Client: A phenylalanine on one of the target's strands offers a binder a broad, greasy ring, with acidic and basic side chains elsewhere in the site. The target is a bacterial cupin type-2 domain-containing protein, possibly just one domain of it, and the binder is a nanobody.

Target sequence: MIVRQAEVVPFDFYGLEIRDYTARQEGSSSVAEIIVPGGAGHPEAWSKRSDKYYYLISGQILFNIDGDPITLNAGDLCVIKKGQHFSYSNNSVEPARMILVHTPSFDLESEVIMEYKA

Starting nanobody: QVQLQESGGGLVQAGGSLRLSCAASGYTDGIVVMGWYRQAPGKEREFVAAISTGGSTAYADSVKGRFTISRDNAKNTVYLQMNSLKPEDTAVYYCAALDLRRGKYDYWGQGTQVTVSS

Computed backbone of the complex, before any changes:
């Protein structure tokens, strides 16, 4: 089965542009592409259910994982285990592009978002 | 739960136009994408068009330039304007919704028949 990018409409989540490639299929994992505009980021959150794998295609992202700041560069993979608190920001003017994998698959009711103000 | 109700199908001559509507009701605050799929007899259901709550759109190659998707956020309704209709557009058209908040990504309507006569 092929999911064509042209058939995946992006939607907004906290200023992030998300293409959810697996939203309409059942499976053990979820795959999305995320565009992070300059100055945008993800609020502090953690998952009750899933490990998250962020692969950075282009740009640079500053992650904070359980209080530790970590810079992700293009070609790097960031692994956030179930229960770990994370946030991230794009502190440059250029957009960043990432692939996000959840395993087990994404479930919004299992996500805890802390509404963290920058 | 979300209920989707299609309307606007019918019989039209080739070259003609139809406008489909899909109204979403129930617990709709988690819907991020709405769109249209179609199924002709003996064929698999195929993507037609989708629109996000932010207005981003996607179209199948077979309908680009002929079909336009739009939405009325106040009514939770999406519209599919179908112009320059061809006999191969004959199908049952289904409305679909992606809902991130309830862990359900595929709500489907009952379908509306579009028949294009040559």
């Amino acid at each position: 089965m092929i999911v064509r990018q042209a058939e995946v409409v992006p939607f907004d989540f906290y200023g992030l542009e998300i293409r959810d490639y697996t939203a309409r299929q059942e499976g053990s994992s979820s795959v999305a592409e995320i565009i992070v505009p300059g100055g945008a980021g993800h609020p502090e959150a953690w998952s009750k259910r899933s490990d998250k794998y962020y692969y950075l295609i282009s740009g640079q992202i500053l992650f904070n994982i359980d209080g530790d700041p970590i810079t992700l560069n293009a070609g790097d993979l960031c692994v956030i285990k179930k229960g770990q608190h994370f946030s991230y920001s794009n502190n440059s003017v250029e957009p960043a592009r990432m692939i996000l994998v959840h395993t087990p698959s994404f479930d919004l009711e299992s996500e805890v978002i802390m509404e963290y103000k920058a | 739960q979300v209920q989707l109700q299609e309307s606007g199908g019918g019989l039209v001559q080739a070259g003609g136009s139809l406008r489909l509507s899909c109204a979403a009701s129930g617990y709709t605050d988690g819907i991020v994408v709405m769109g249209w799929y179609r199924q002709a007899p003996g064929k698999e259901r195929e993507f037609v068009a989708a629109i996000s709550t932010g207005g981003s759109t996607a179209y199948a190659d077979s309908v680009k330039g002929r079909f336009t998707i739009s939405r009325d956020n106040a009514k939770n309704t999406v519209y599919l304007q179908m112009n320059s209709l061809k006999p191969e557009d004959t199908a049952v058209y289904y409305c679909a919704a992606l809902d991130l908040r309830r862990g359900k990504y595929d709500y489907w309507g009952q379908g509306t028949q579009v028949t294009v006569s040559s």

Consultant: That ring is the target's Phe11, numbering straight along each chain without an antibody scheme. All structures and outcomes here are computed, not measured, and reflect how a model rates each mutant's interface. Each mutant is made from, and compared with, the best design so far, which I call the template.

Client: What happens when the nanobody's leucine 98 goes to tyrosine?

Consultant: It is predicted to bind far better. Leu98, in CDR3, rests only against target Ala23. Tyrosine keeps that contact, reaches Phe11 and Asp20, and hydrogen-bonds to Asp20. A ring with a polar tip seems well suited to a spot that is partly greasy and partly acidic. Tyr98 joins the template.

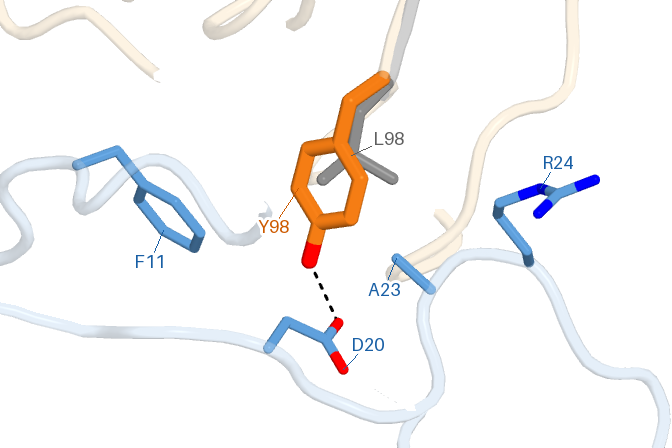
Leucine 98 to tyrosine, with the old side chain gray, the new one orange, and target Phe11, Asp20, Ala23 and Arg24 blue. In every panel, a dashed line is a polar contact in that particular model; some don't hold up in repeat predictions, and the text doesn't count them.

Client: And valine 32 to proline with valine 33 to isoleucine?

Consultant: The pair scores above the template, and both changes are carried forward. These CDR1 positions keep their target partners, Phe11 for 32, and Val9 and Phe11 for 33. In CDR3, Leu100 gains contact with target Leu108 and Arg101 forms a salt bridge with target Glu109, while Lys104 loses one with target Glu26. Proline may stiffen the loop and isoleucine may fill more space, but I can't divide the credit.

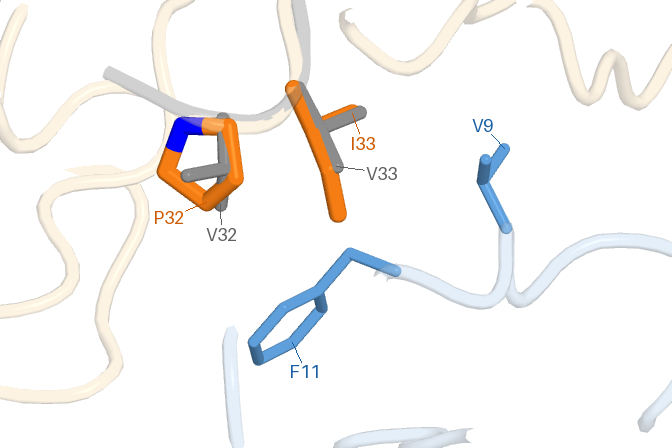
Valine 32 to proline and valine 33 to isoleucine, beside target Val9 and Phe11.

Client: How about arginine 102 to tyrosine?

Consultant: That is expected to hurt badly. Arg102, in CDR3, makes a salt bridge with target Glu26, whereas tyrosine only grazes the target's Phe106, Asp107 and Glu109. The binder's Lys104 also loses its hydrogen bond to the backbone of target Thr22. The charge pair probably helps anchor this loop.

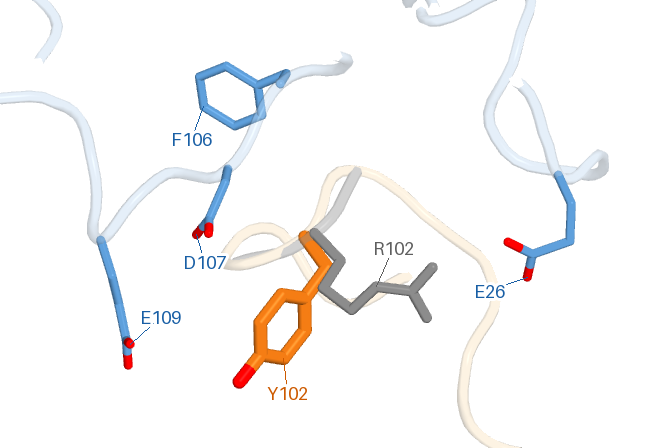
Arginine 102 to tyrosine, with target Glu26, Phe106, Asp107 and Glu109.

Client: Lysine 104 to isoleucine?

Consultant: It scores about level with the template, so lysine stays. This CDR3 lysine hydrogen-bonds to the target backbone at Thr22 and Gln25 and lies against Ala23 and Gln25. Isoleucine gives up those bonds and touches Ala23 and Glu26. Meanwhile the binder's Asp106 no longer sits close to the like-charged target Glu26, and binder Arg101 meets target Leu108, which may offset the loss.

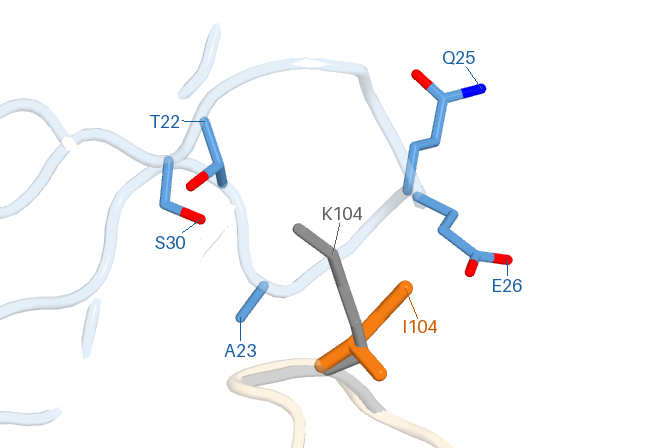
Lysine 104 to isoleucine, among target Thr22, Ala23, Gln25, Glu26 and Ser30.

Client: What does tyrosine 105 to valine do?

Consultant: By the model, this mutant is less likely to bind. Tyr105, in CDR3, shares a backbone hydrogen bond with target Ala23 and leans on Ala23 and Arg24. Valine keeps the bond and the Ala23 contact but falls short of Arg24. Aromatic rings often lie well against arginine, and that may be what is missing.

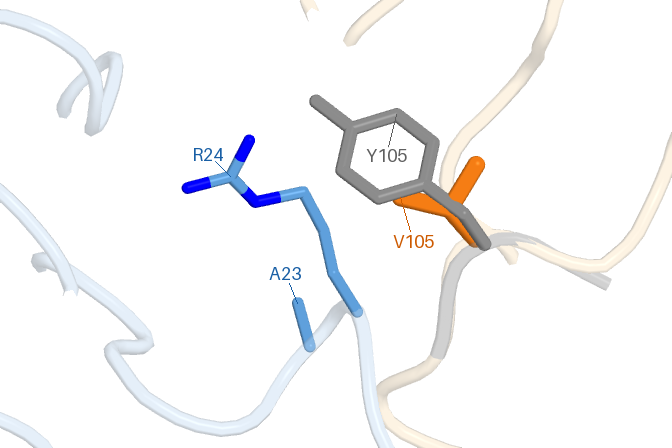
Tyrosine 105 to valine, next to target Ala23 and Arg24.

Client: Serine 52 to phenylalanine?

Consultant: It scores far below the template. Ser52, in CDR2, just brushes target Val9 and Pro10. With phenylalanine the model cannot place the nanobody reliably, so I have no new contacts to read. A large ring may simply not fit there.

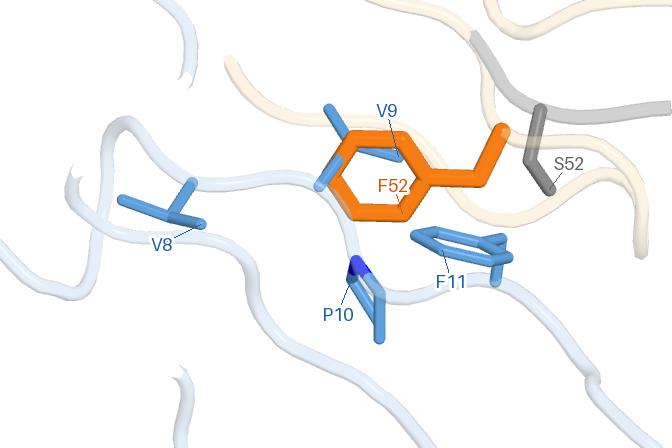
Serine 52 to phenylalanine, laid onto the template's pose, with target Val8, Val9, Pro10 and Phe11.

Client: What about arginine 101 to tyrosine together with tyrosine 105 to phenylalanine?

Consultant: Together they are predicted to bind worse. At 101, in CDR3, tyrosine keeps the backbone hydrogen bond with target Leu108 and lies against Leu108 and Glu109, but the salt bridge to Glu109 goes. Phe105 holds the same target contacts as Tyr105. This mutant alone can't say which change is responsible.

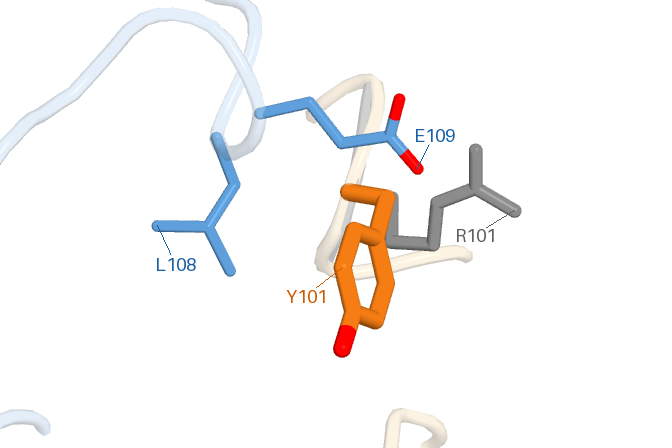
Arginine 101 to tyrosine, beside target Leu108 and Glu109.

Client: Isoleucine 51 to threonine?

Consultant: That is expected to make little difference, and it isn't kept. Either side chain at this CDR2 position only skims target Val9, so the added hydroxyl has little to offer the interface. Binder Arg101 picks up contact with target Leu108, to no evident benefit.

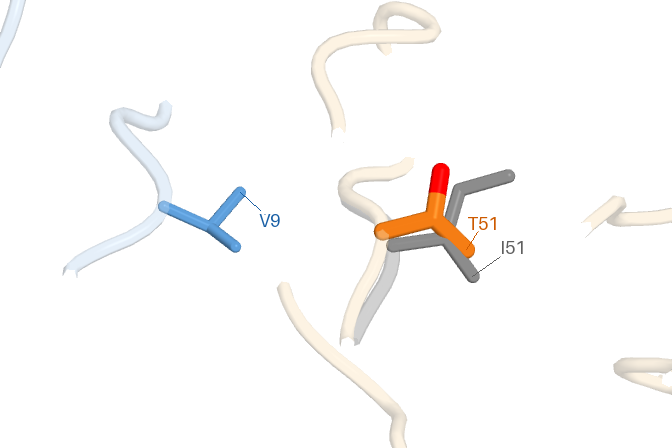
Isoleucine 51 to threonine, near target Val9.

Client: And isoleucine 51 to leucine?

Consultant: The model makes it much less likely to bind. The faint contact with target Val9 is unchanged, so the local contacts don't explain it. Farther off, binder Leu100 loses target Leu108, Arg101 shifts from Glu109 toward Leu108, and Lys104 loses its bond to the Gln25 backbone. Isoleucine and threonine both branch at the beta carbon and leucine doesn't, so that shape may support the nanobody's own structure.

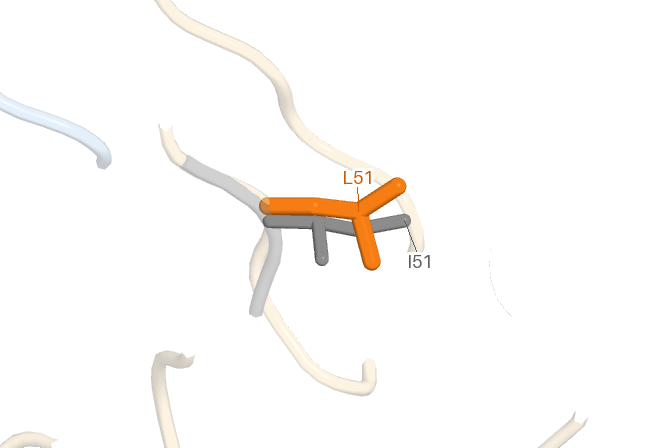
Isoleucine 51 to leucine, with no target residue close enough to be drawn.

Client: What about tyrosine 105 to phenylalanine by itself?

Consultant: It is predicted to bind about as well as the template, which keeps its tyrosine. The backbone bond to target Ala23 and the contacts with Ala23 and Arg24 all survive, so the hydroxyl looks dispensable. That points to Tyr101 as the likelier cause of the earlier pair's decline.

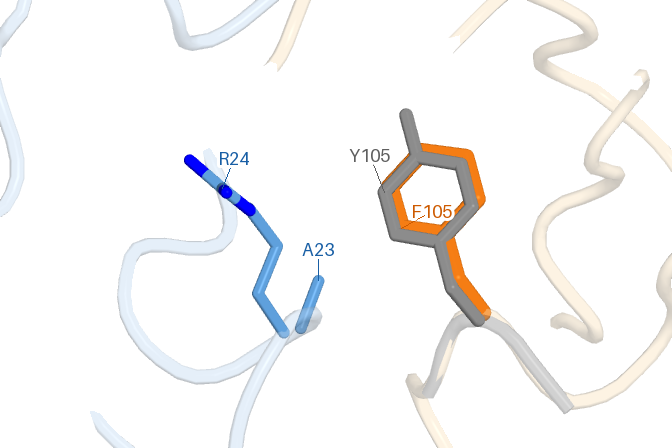
Tyrosine 105 to phenylalanine, with target Ala23 and Arg24.

Client: Proline 32 to asparagine with tyrosine 105 to leucine?

Consultant: This combination is expected to hurt a great deal. Asn32 still touches target Phe11, but neighboring Ile33 loses that ring. Leu105 keeps the backbone bond and reaches target Arg24, yet no longer rests on Ala23. Binder Arg101 also loses its backbone bond with target Leu108 and its close fit against Glu109. Both loops seem disturbed, and either change could be the cause.

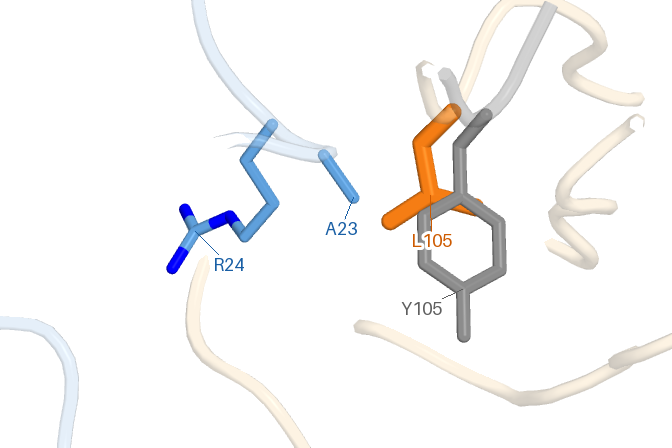
Tyrosine 105 to leucine, beside target Ala23 and Arg24.

Client: How do isoleucine 33 to phenylalanine and arginine 101 to lysine fare together?

Consultant: They score well below the template, a large drop. Phe33 still meets target Val9 and Phe11, and Lys101 keeps the backbone bond with Leu108 and the salt bridge with Glu109, though it lies less snugly there. However, binder Arg102 loses target Glu26, and Lys104 takes over that salt bridge while dropping its bonds to Thr22 and Gln25. A bulkier residue at 33 might shift the fit, but neither change is isolated.

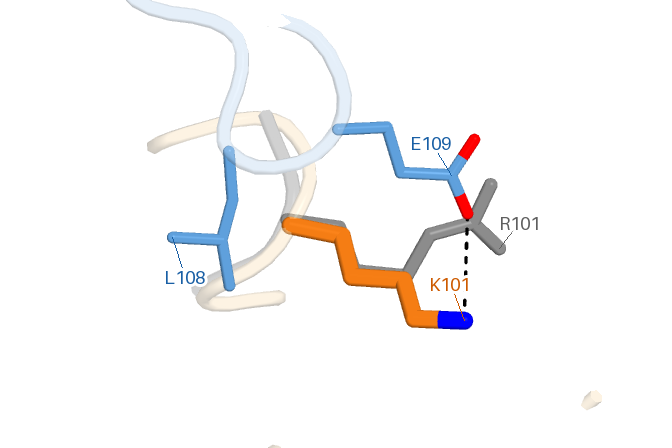
Arginine 101 to lysine, with target Leu108 and Glu109.

Client: Arginine 101 to glycine?

Consultant: By the model it is about as likely to bind, and the template stands. Glycine loses the contact and salt bridge with target Glu109, leaving only the backbone hydrogen bond with Leu108. So that salt bridge seems expendable, unlike the one from Arg102. If Tyr101 does harm, its bulk is a better suspect than the lost charge.

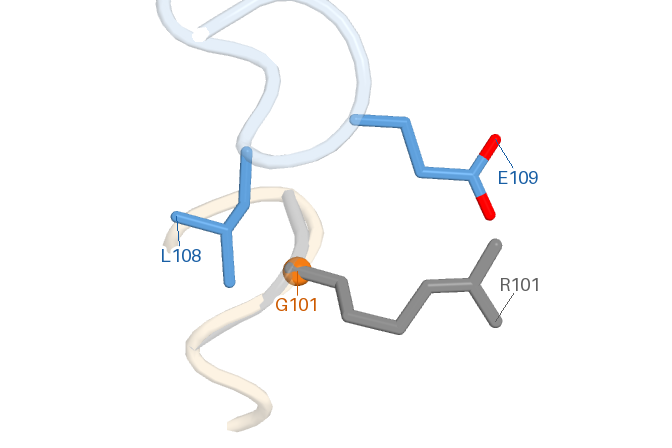
Arginine 101 to glycine, next to target Leu108 and Glu109.

Client: Tyrosine 105 to glutamate?

Consultant: It is predicted to bind far worse. The ring that covers target Ala23 and Arg24 is gone, and no trustworthy arrangement of the complex emerges. One might expect glutamate to pair with Arg24, but the position appears to need a flat, largely nonpolar surface.

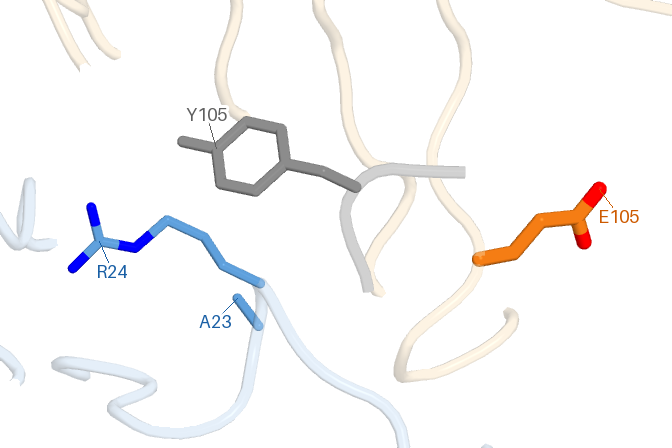
Tyrosine 105 to glutamate, laid onto the template's pose, with target Ala23 and Arg24.

Client: What does alanine 58 to tyrosine do?

Consultant: That mutant is far less likely to bind, by the model. Ala58, in CDR2, sits against Glu7 in a target helix. With tyrosine, the nanobody's placement becomes uncertain. Where a methyl group already touches the target, there is probably little room for a ring.

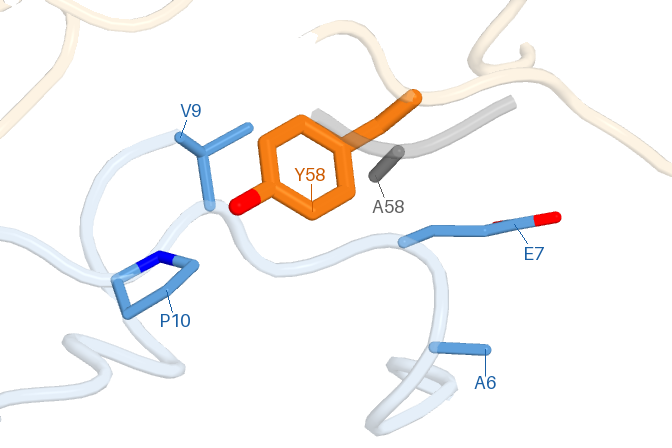
Alanine 58 to tyrosine, with target Ala6, Glu7, Val9 and Pro10.

Client: Tyrosine 98 to threonine, plus arginine 102 to isoleucine?

Consultant: The two are expected to hurt severely. Tyr98 spans target Phe11, Asp20 and Ala23, and Arg102 pairs with Glu26. Threonine is probably too short for the first job, and isoleucine has no charge for the second. The model finds no dependable way to seat this mutant, and I can't apportion the loss.

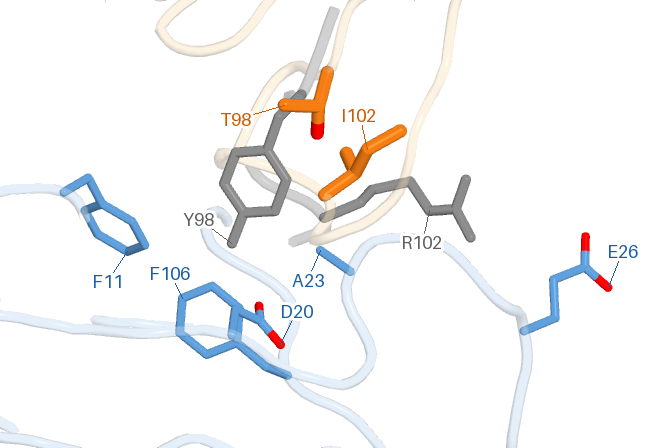
Tyrosine 98 to threonine and arginine 102 to isoleucine, with target Phe11, Asp20, Ala23, Glu26 and Phe106.

Client: Alanine 58 to leucine?

Consultant: It scores far below the template. In place of alanine's contact with target Glu7, there is again no reliable picture of the complex. Since an aliphatic side chain fares like the aromatic one, size is the likely problem.

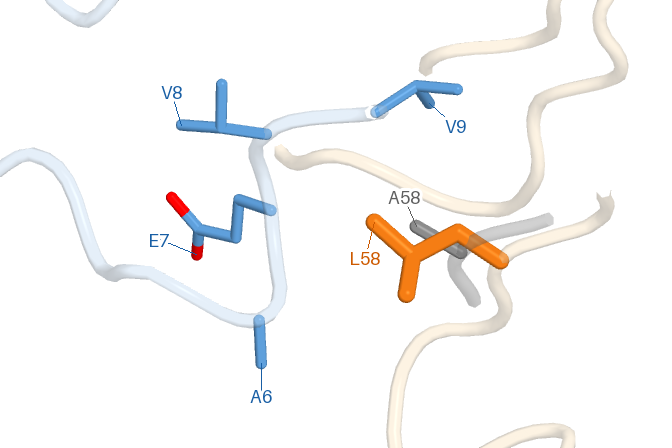
Alanine 58 to leucine, with target Ala6, Glu7, Val8 and Val9.

Client: And glycine 103 to alanine?

Consultant: Predicted binding is essentially unchanged, so glycine stays. Gly103, in CDR3, lightly touches target Asp20, Thr22, Ala23 and Phe106. Alanine's methyl settles against Phe106, while binder Lys104 loses its bond to the target's Gln25 backbone. The gain and loss may cancel.

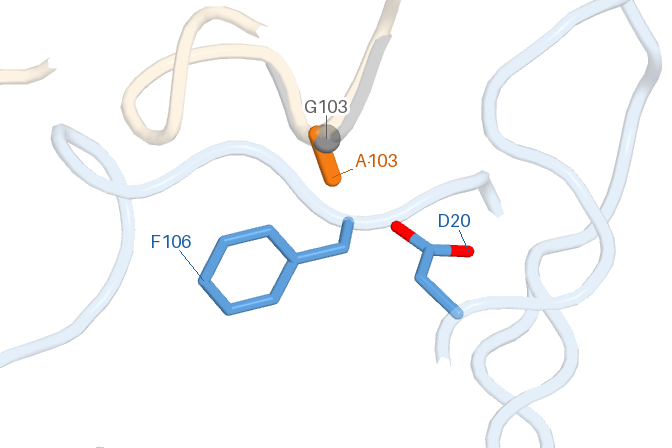
Glycine 103 to alanine, near target Asp20 and Phe106.

Client: What about tyrosine 98 to leucine with leucine 100 to tyrosine?

Consultant: The swap is predicted to bind much worse. In the template, Tyr98 hydrogen-bonds to target Asp20, and Leu100 nestles among target Phe11, Phe13 and Leu108. The mutant's position is too uncertain to give contacts. Leucine at 98 undoes the earlier gain and cannot make that bond. Tyrosine may also crowd the greasy patch at 100, though that change isn't tested alone.

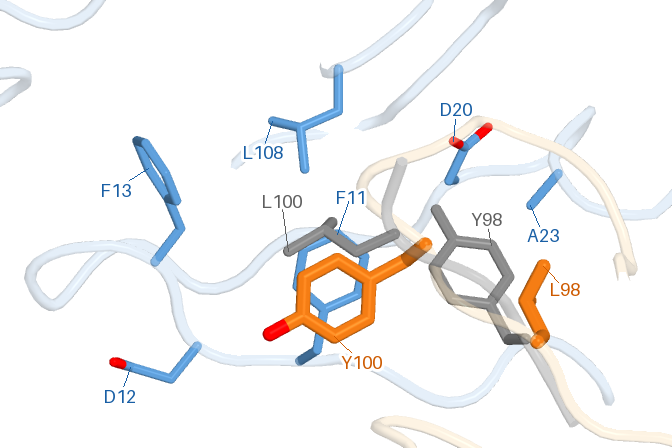
Tyrosine 98 to leucine and leucine 100 to tyrosine, with target Phe11, Asp12, Phe13, Asp20, Ala23 and Leu108.

Client: Which design comes out best overall?

Consultant: The template carrying Pro32, Ile33 and Tyr98. It is predicted to bind far better than the start, and the model is confident of its interface.

Final nanobody: QVQLQESGGGLVQAGGSLRLSCAASGYTDGIPIMGWYRQAPGKEREFVAAISTGGSTAYADSVKGRFTISRDNAKNTVYLQMNSLKPEDTAVYYCAAYDLRRGKYDYWGQGTQVTVSS

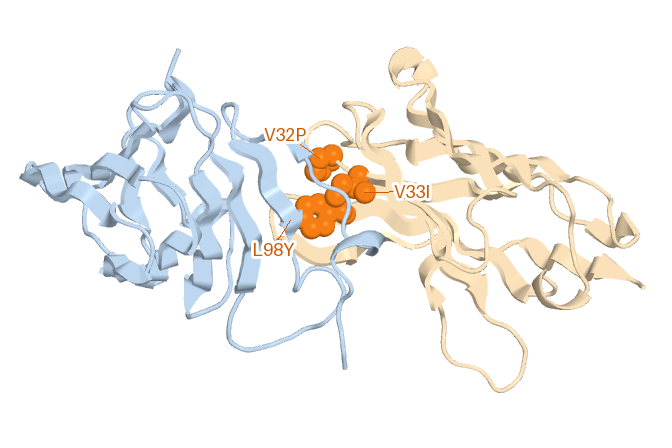
The whole final complex, with the target pale blue, the binder pale orange, and side chains that differ from the start as orange spheres.

Client: So what does this target want from a binder?

Consultant: The predictions favor surrounding its Phe11 with the binder's Pro32, Ile33, Tyr98 and Leu100. Tyr98 has the clearest support, offering a ring for Phe11 and a hydroxyl for Asp20. They also favor arginine at 102 for the target's Glu26, and an aromatic ring, tyrosine or phenylalanine, at 105 over its Ala23 and Arg24. The framework's Tyr37 and Phe47 contact target Arg24 and Glu7, but are never varied.

There is some latitude in the binder's CDR3: glycine at 101, alanine at 103 and isoleucine at 104 are each tolerated, so not every salt bridge or hydrogen bond counts equally. In CDR2, the predictions favor small residues at 52 and 58 and a beta-branched one at 51. They argue against bulk at 52 or 58, leucine at 51, losing the charge at 102, and giving up the ring at 98 or 105.